# Designing an antibody against a LysM domain

A tryptophan on a short helix is the landmark of this site on a LysM domain-containing protein from Oscillospiraceae. Its large aromatic ring lies beside a mostly polar stretch of loop and helix. The binder is an antibody Fv. All structures and effects on binding described here come from computation, and none has been measured.

Target sequence: MSPVKVSDLAFVNAKPAETYRVHTVVHGDTLWNIAVKYLGKGNRYTEIVKLNGLKSNVIYSGMKLKIPN

Starting antibody: VH: QVQLLESGGKLVKPGGSLRLSCAASGFTFSDYAMIWIRQAPGKGLEWISYINGNGGSIIYADSLMGRFTISRDNAKNSLYLQMNSLRTEDTAVYYCAREVVLTNAGGQPSDVIGHWGQGTLVTVSS VL: DIVMTQSPLSLPVTPGEPASISCRSSQSLLILDGGNFLEWYLQKPGQSPQLLIYLASNRASGVPDRFSGSGSGTDFTLKISRVEAEDAGVYYCMQNDGSTYTFGGGTKVEIK

Predicted complex (target, then binder):
């Protein structure tokens, strides 16, 4: 991969993200693998928990989750 | 056998630039996130930067934002750290490391630093 | 930012005796299901660091059972039940909240 991409610059020099995207939970989803998919790291699933005010790690098909940008 | 070998550390003057490399072998490089960590002489460990397997997610320590750039070339099994505007405080041994996922008996996964290279010394001095 | 504070800074230990190292986080590391994203690393003299403990209390592969981790939230402990000469080095706790990695300042274990 090239040393720097537009997405890389967004992390280094970008203003803080002020929005989120929405993910609709499907079969096989866990908070962990959703975090890997959208955020690049499994441990970041805690950010999804906080943004959505979740009280447990249980998620279900059709549930809509806010994913931080 | 997982092997990580840093290179490129040398003496540079303040204000200079340096590119470090890390050669990876013994695993599918593109499947794993990679990390740079440094250690000033006689001091503790300090995280610098993270890059995931496909390079789509990159994170820098706030204190180094704007001076250092992490990158990877998955075709060459290589991780890089471009360091610009070097300061004497950047004098350190620089480690590359591989992140892995470990899962405990209860099924909880965690990202951990599973493998470290031997380090390369960068000295920033007049 | 999360600050990780270790004590003591230096810990001389007689071989065969126990050792205990404290790590405190400025913010809770607790995750919903009761785990904590807290790790312990050992750097032996002249070597790179190696993982000892993950999720606060789980030994990494190959780590002897004399090492144990405990604690939750903001207060964590690494214990060595019977210190051996090979245990000498600097021990670091680390938090990994997914966005940052923060090491403690280190505890140097010296064998006397």
């Amino acid at each position: 991969m090239s040393p720097v991409k537009v997405s890389d610059l967004a992390f280094v020099n970008a203003k803080p993200a002020e929005t989120y995207r929405v993910h609709t939970v499907v079969h096989g989803d866990t908070l962990w693998n959703i975090a890997v998919k959208y955020l690049g790291k499994g441990n970041r699933y805690t950010e999804i928990v906080k943004l959505n005010g979740l009280k447990s790690n249980v998620i279900y098909s059709g549930m809509k989750l806010k994913i931080p940008n | 056998q997982v092997q990580l070998l840093e290179s490129g550390g040398k003496l540079v003057k303040p204000g200079g630039s340096l590119r470090l490399s890390c050669a990876a072998s013994g695993f599918t490089f593109s499947d794993y996130a990679m990390i740079w960590i440094r250690q000033a002489p006689g001091k503790g460990l300090e995280w610098i930067s993270y890059i995931n397997g496909n390079g789509g997610s990159i994170i820098y320590a706030d204190s180094l934002m704007g001076r250092f750039t992490i990158s990877r070339d998955n075709a060459k099994n290589s991780l890089y750290l471009q360091m610009n505007s070097l300061r004497t405080e950047d004098t350190a041994v620089y480690y590359c490391a591989r992140e892995v996922v470990l899962t405990n008996a209860g099924g909880q996964p965690s990202d951990v630093i599973g493998h470290w290279g031997q380090g390369t010394l960068v000295t920033v001095s007049s | 930012d999360i600050v990780m504070t270790q004590s003591p800074l230096s810990l001389p230990v007689t071989p065969g005796e126990p050792a205990s190292i404290s790590c405190r986080s400025s913010q809770s590391l607790l995750i919903l299901d009761g785990g904590n994203f807290l790790e312990w690393y050992l750097q032996k003299p002249g070597q790179s660091p190696q993982l000892l403990i993950y999720l606060a209390s789980n030994r990494a592969s190959g780590v002897p059972d004399r090492f144990s981790g405990s604690g939750s939230g903001t207060d964590f402990t690494l214990k060595i039940s019977r210190v051996e000469a090979e245990d000498a080095g600097v021990y670091y706790c680390m938090q990994n909240d997914g966005s940052t990695y923060t090491f403690g300042g280190g505890t140097k274990v010296e064998i006397k």

The prefixes H: and L: mark heavy- and light-chain residues, numbered sequentially along each chain. Residues without a prefix belong to the target.

In the starting model, H:V101 and H:P109 of CDR-H3 rest against the tryptophan, W32. H:E99 and H:D111 form salt bridges with K41, and H:D111 also hydrogen-bonds to the backbone of G42 and N43. CDR-H2 meets L39 through K41, while the light chain touches residues from K41 to S56. Each design is compared with the parent sequence, the best one up to that point.

## Design 1

What follows from H:P109L + L:D97N?

Predicted binding is essentially unchanged, and the parent sequence stays. Leucine lies against W32 as proline did, so either aliphatic side chain may suit the ring. In CDR-L3, asparagine only grazes N43, R44 and T46, like the aspartate before it. L:F37 loses touch with Y45 at no evident net cost.

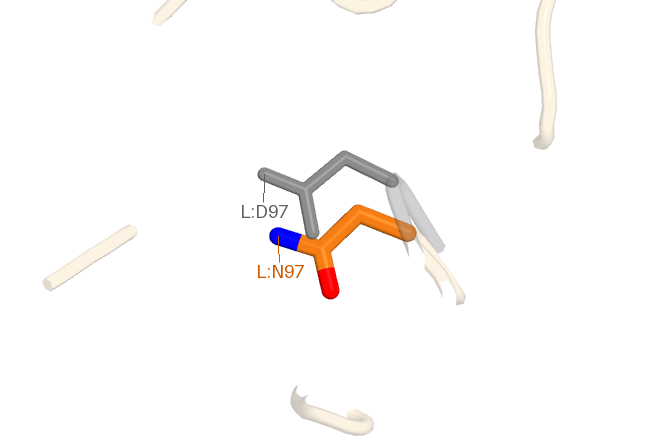
L:D97N is shown with no target residue near enough to draw; in the close-ups, old side chains are gray, new ones orange and target residues blue. In every panel, a dashed line is a polar contact in that particular model; the description keeps to bonds found in a majority of the models.

## Design 2

How does the antibody fare with H:G55Y + H:E99Y?

It is predicted to bind more weakly. Position H:55 in CDR-H2 has no lasting target contact before or after. H:Y99 packs against K41 but cannot replace glutamate's salt bridge, and the bridge from H:D111 also disappears. The pose shifts, bringing H:S57 and H:I59 to R44. Lost charge pairing is a plausible cause, although the two mutations are not separated.

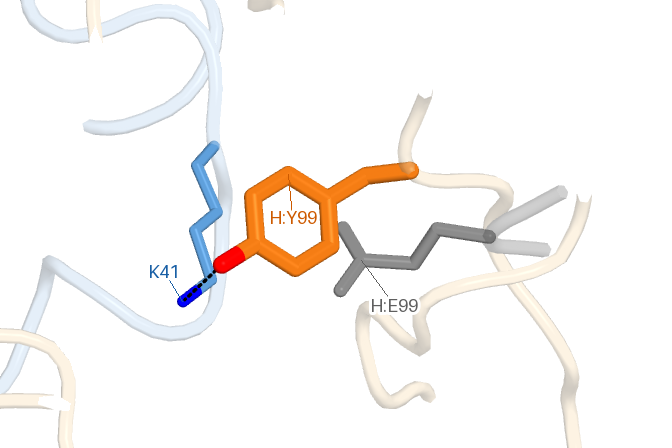
H:E99Y is shown with K41.

## Design 3

What is the effect of H:G55V + H:P109Y?

The pair is predicted to impair binding severely. H:V55 stays clear of the target, and tyrosine takes over proline's packing on W32, so the contacts do not explain the drop. Losing glycine's freedom in CDR-H2 or proline's shape in CDR-H3 could each matter.

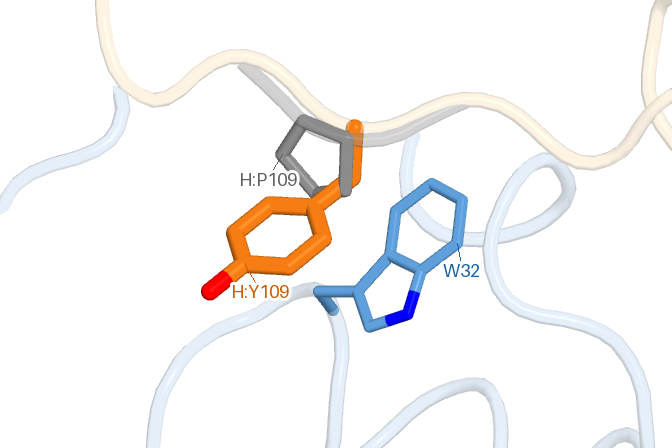
H:P109Y is shown with W32.

## Design 4

Where does H:Q108G + H:P109G rank?

It ranks far lower than the parent sequence. The faint contact between H:Q108 and Y45 vanishes, H:G109 merely brushes W32 and N43, and L:F37 leaves Y45. Adjacent glycines offer little surface to these aromatic rings and probably loosen CDR-H3 as well.

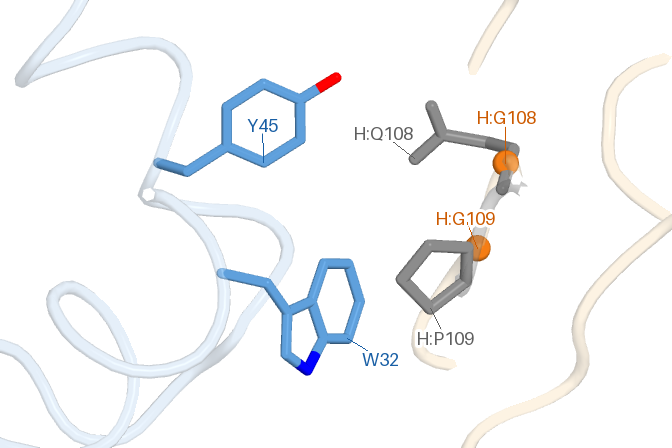
H:P109G and H:Q108G are shown with W32 and Y45.

## Design 5

What does L:G98Y do in CDR-L3?

It makes a poorer predicted binder. Glycine lies lightly against K41, N43 and R44, and the much larger tyrosine only skims K41, R44 and E47. The pose shifts: L:N96 gains a hydrogen bond to K41, and L:S99 packs on R44 but loses its bond to E47. The ring seems to displace the loop without finding a useful seat.

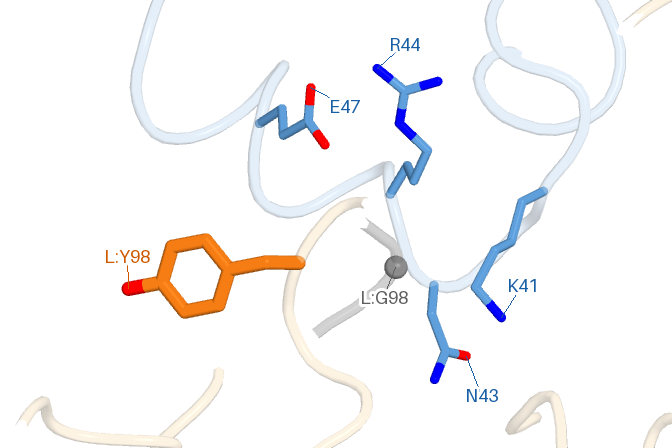
L:G98Y is shown with K41, N43, R44 and E47.

## Design 6

How does H:I59L + H:S110A compare?

This design is predicted to bind more tightly and becomes the parent sequence. Leucine in CDR-H2 grazes K41 just as isoleucine did. Alanine in CDR-H3 keeps serine's marginal contact with W32 and N43. No new interaction accounts for the gain. Alanine may suit the spot beside tryptophan or favor the loop's bound shape, but neither mutation can be credited alone.

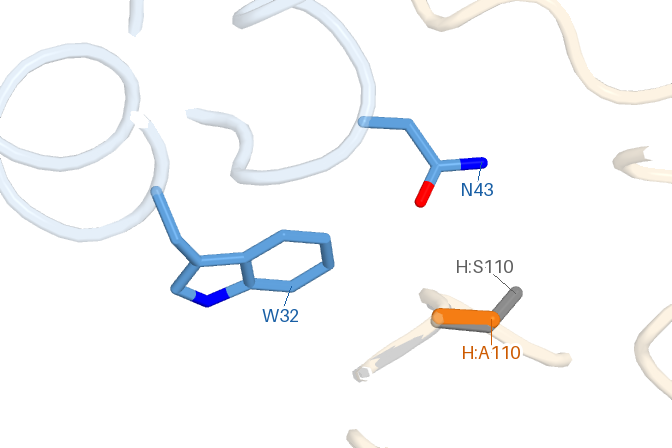
H:S110A is shown with W32 and N43.

## Design 7

What happens with H:D111T?

The design ranks much lower. Threonine still packs against W32 and N43 and hydrogen-bonds to K41 and N43. However, it lacks aspartate's salt bridge to K41 and its bonds to the target backbone at G42 and N43. A carboxylate can pair with lysine while accepting bonds from backbone NH groups, a combined role that a neutral hydroxyl apparently cannot fill.

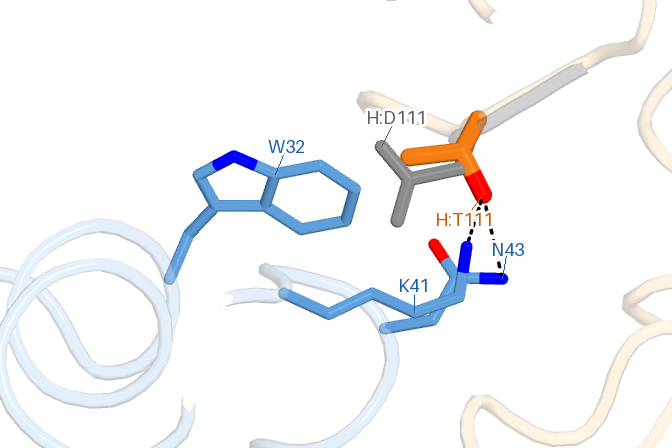
H:D111T is shown with W32, K41 and N43, with the old binder laid onto the new pose.

## Design 8

What comes of H:P109F + H:D111K?

The result is a far poorer predicted binder. No reliable pose emerges, so the new contacts are unknown. The mutations replace the proline against W32 with a bulky ring and reverse the charge facing K41. Repulsion between the lysines is a reasonable suspicion, though phenylalanine may contribute.

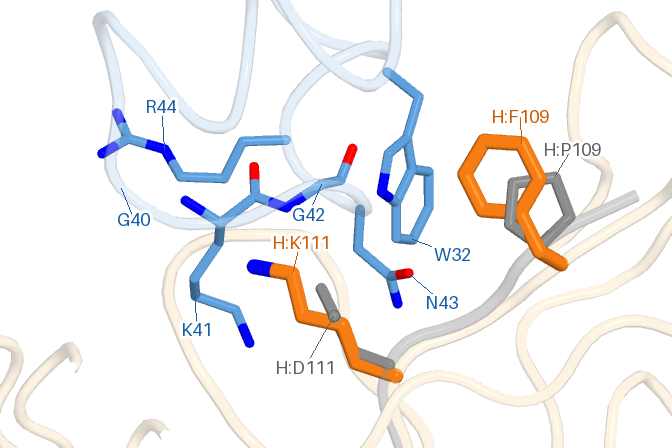
H:D111K and H:P109F are shown with W32 and G40 through R44, with the variant laid onto the earlier design's pose.

## Design 9

How does L:N96G affect the complex?

It is predicted to improve binding and joins H:I59L + H:S110A in the parent sequence. Position L:96 in CDR-L3 bonds to N43 through its own backbone, so the bond survives removal of the side chain. Meanwhile L:D97 gains a hydrogen bond to T46, L:S99 packs against R44, and H:N52 meets G40. Glycine may give the loop room or freedom to settle against the helix.

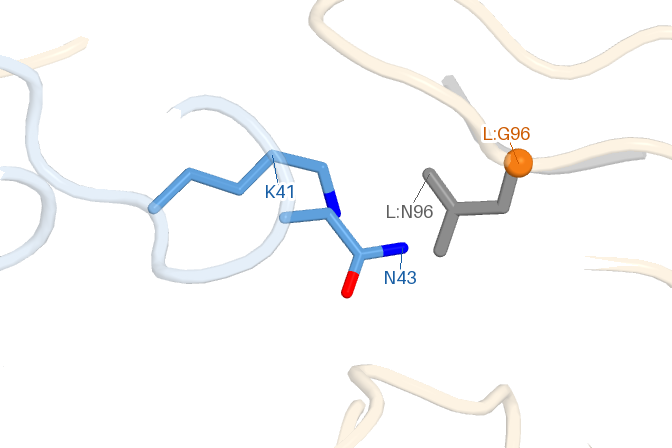
L:N96G is shown with K41 and N43.

## Design 10

What does L:D33I + L:F37I do in CDR-L1?

Together they are predicted to impair binding greatly. L:F37 covers N43, Y45 and T46, whereas isoleucine reaches only N43. At L:33, a light touch on Y45 is lost and one on N57 remains. New contacts from H:S57 to G40 and from the L:G98 backbone to T46 do not compensate. Loss of the broad aromatic surface is a likely cause, but the lost charge could also count.

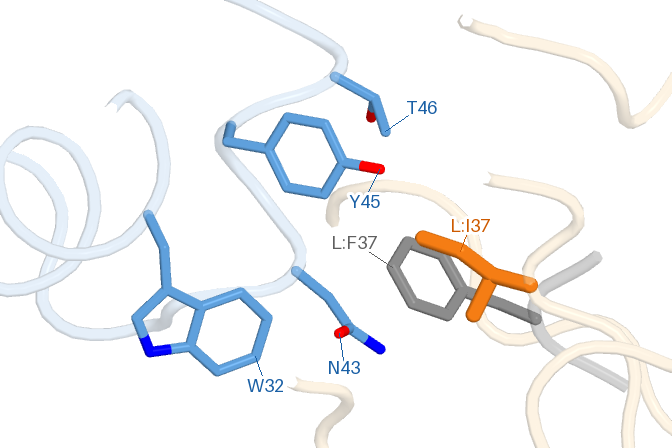
L:F37I is shown with W32, N43, Y45 and T46.

## Design 11

How does L:D33Y fare on its own?

The antibody is predicted to bind more weakly. Tyrosine packs against N57, where aspartate only brushed Y45 and N57, so closer contact brings no benefit and does not explain the outcome. With two larger, uncharged replacements appearing in lower-ranked designs, aspartate may help through its charge or the loop's shape.

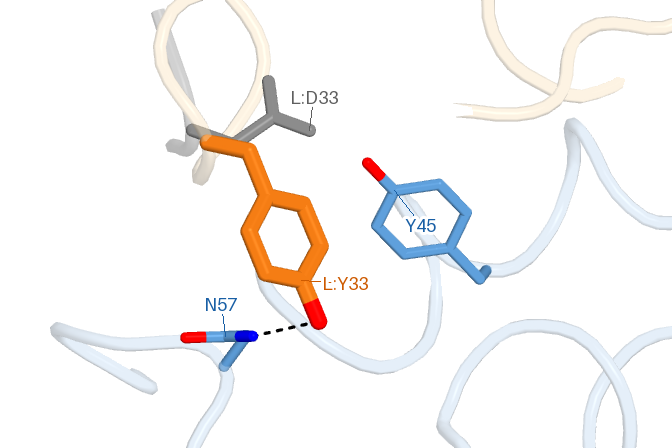
L:D33Y is shown with Y45 and N57.

## Design 12

What does H:D111T do now that L:G96 is present?

It again makes a much poorer predicted binder. Threonine keeps the packing on W32 and N43 and still bonds to N43, but gives up K41 and the backbone of G42. The H:E99 salt bridge and the bond from L:S99 to E47 also go. The backbones of L:G96 and L:G98 now bond to K41, apparently a poor substitute for charge pairing.

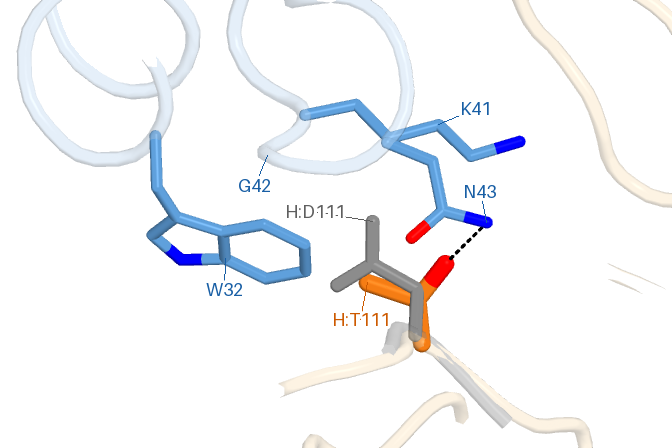
H:D111T is shown with W32, K41, G42 and N43.

## Design 13

Where does L:S99T + L:Y101P stand?

It ranks lower. In CDR-L3, serine packs on R44 and bonds to E47 through both side chain and backbone, while tyrosine packs against K41 and bonds to it. Neither replacement holds a steady contact, and H:D111 loses its salt bridge too. Proline lacks tyrosine's reach and may reshape the loop, so threonine cannot be judged separately.

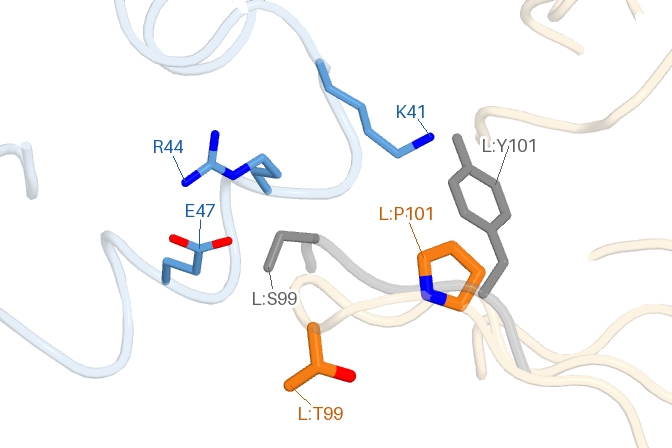
L:S99T and L:Y101P are shown with K41, R44 and E47.

## Design 14

What results from H:P109G + L:I31V?

Predicted binding is much weaker. Valine in CDR-L1 preserves isoleucine's packing on T46, but glycine leaves only glancing contact with W32 and N43. L:S99 also loses a hydrogen bond to E47. The resemblance to design 4 points toward H:P109G, although that mutation never appears alone.

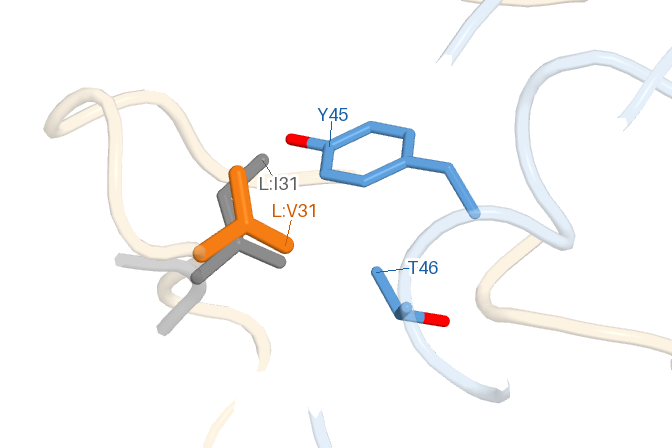
L:I31V is shown with Y45 and T46.

## Design 15

How does the design respond to H:A110L + L:D97T?

The pair is predicted to impair binding. Leucine, despite its size, only skims W32 and N43, as alanine does. L:D97 packs and hydrogen-bonds with T46 and forms a salt bridge with K50, whereas threonine just grazes N43 and T46. CDR-H2 adjusts around G40 and K41 without making up the difference. The lost aspartate interactions may explain the decline. That would fit design 1, where replacing a then loosely engaged L:D97 has no apparent cost.

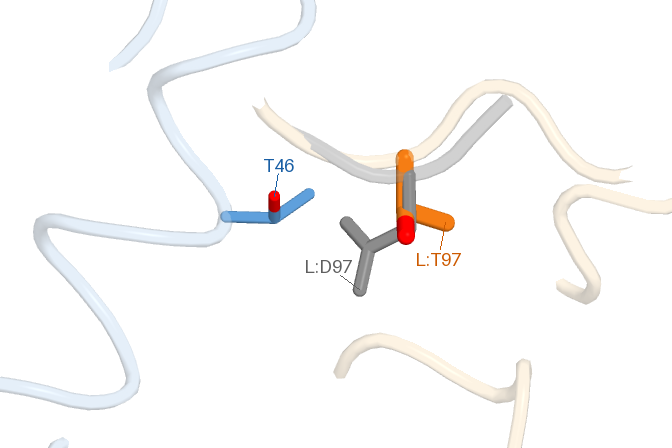
L:D97T is shown with T46, with the old binder laid onto the new pose.

## What the target wants

The best design overall is design 9, carrying H:I59L + H:S110A + L:N96G. It is a better predicted binder than the starting antibody, and its interface is modelled with confidence.

Final antibody: VH: QVQLLESGGKLVKPGGSLRLSCAASGFTFSDYAMIWIRQAPGKGLEWISYINGNGGSILYADSLMGRFTISRDNAKNSLYLQMNSLRTEDTAVYYCAREVVLTNAGGQPADVIGHWGQGTLVTVSS VL: DIVMTQSPLSLPVTPGEPASISCRSSQSLLILDGGNFLEWYLQKPGQSPQLLIYLASNRASGVPDRFSGSGSGTDFTLKISRVEAEDAGVYYCMQGDGSTYTFGGGTKVEIK

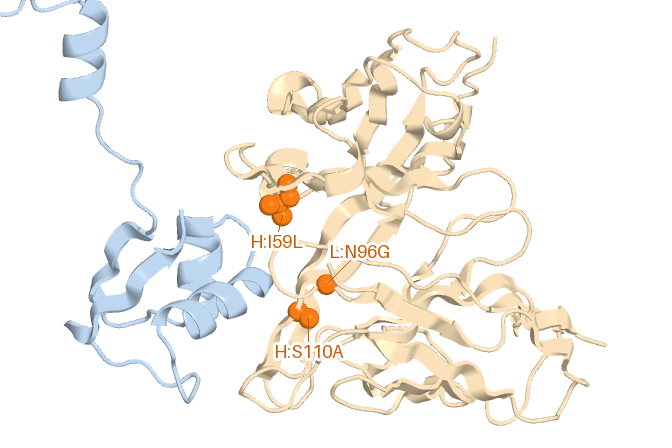
The whole final complex is shown with the target pale blue, the binder pale orange and the side chains that differ from the start as orange spheres.

The predictions favor acidic side chains around K41. The clearest case is aspartate at H:111, which also engages the backbone of G42 and N43. H:E99, H:Y50 and L:Y101 complete the lysine's surroundings. Against W32, the favored surface is aliphatic, supplied by H:V101 and H:P109, with leucine apparently tolerated at H:109.

Along the helix, the models favor an aromatic L:F37 over N43, Y45 and T46, aspartate at L:97 for T46 and K50, and serine at L:99 for R44 and E47. Small residues suit L:96 and L:98, and probably H:110.

The predictions argue against removing the charge at H:111 and against tyrosine at L:33 or L:98. On the less direct evidence of paired mutations, they also disfavor glycine or an aromatic ring at H:109 and larger residues at H:55.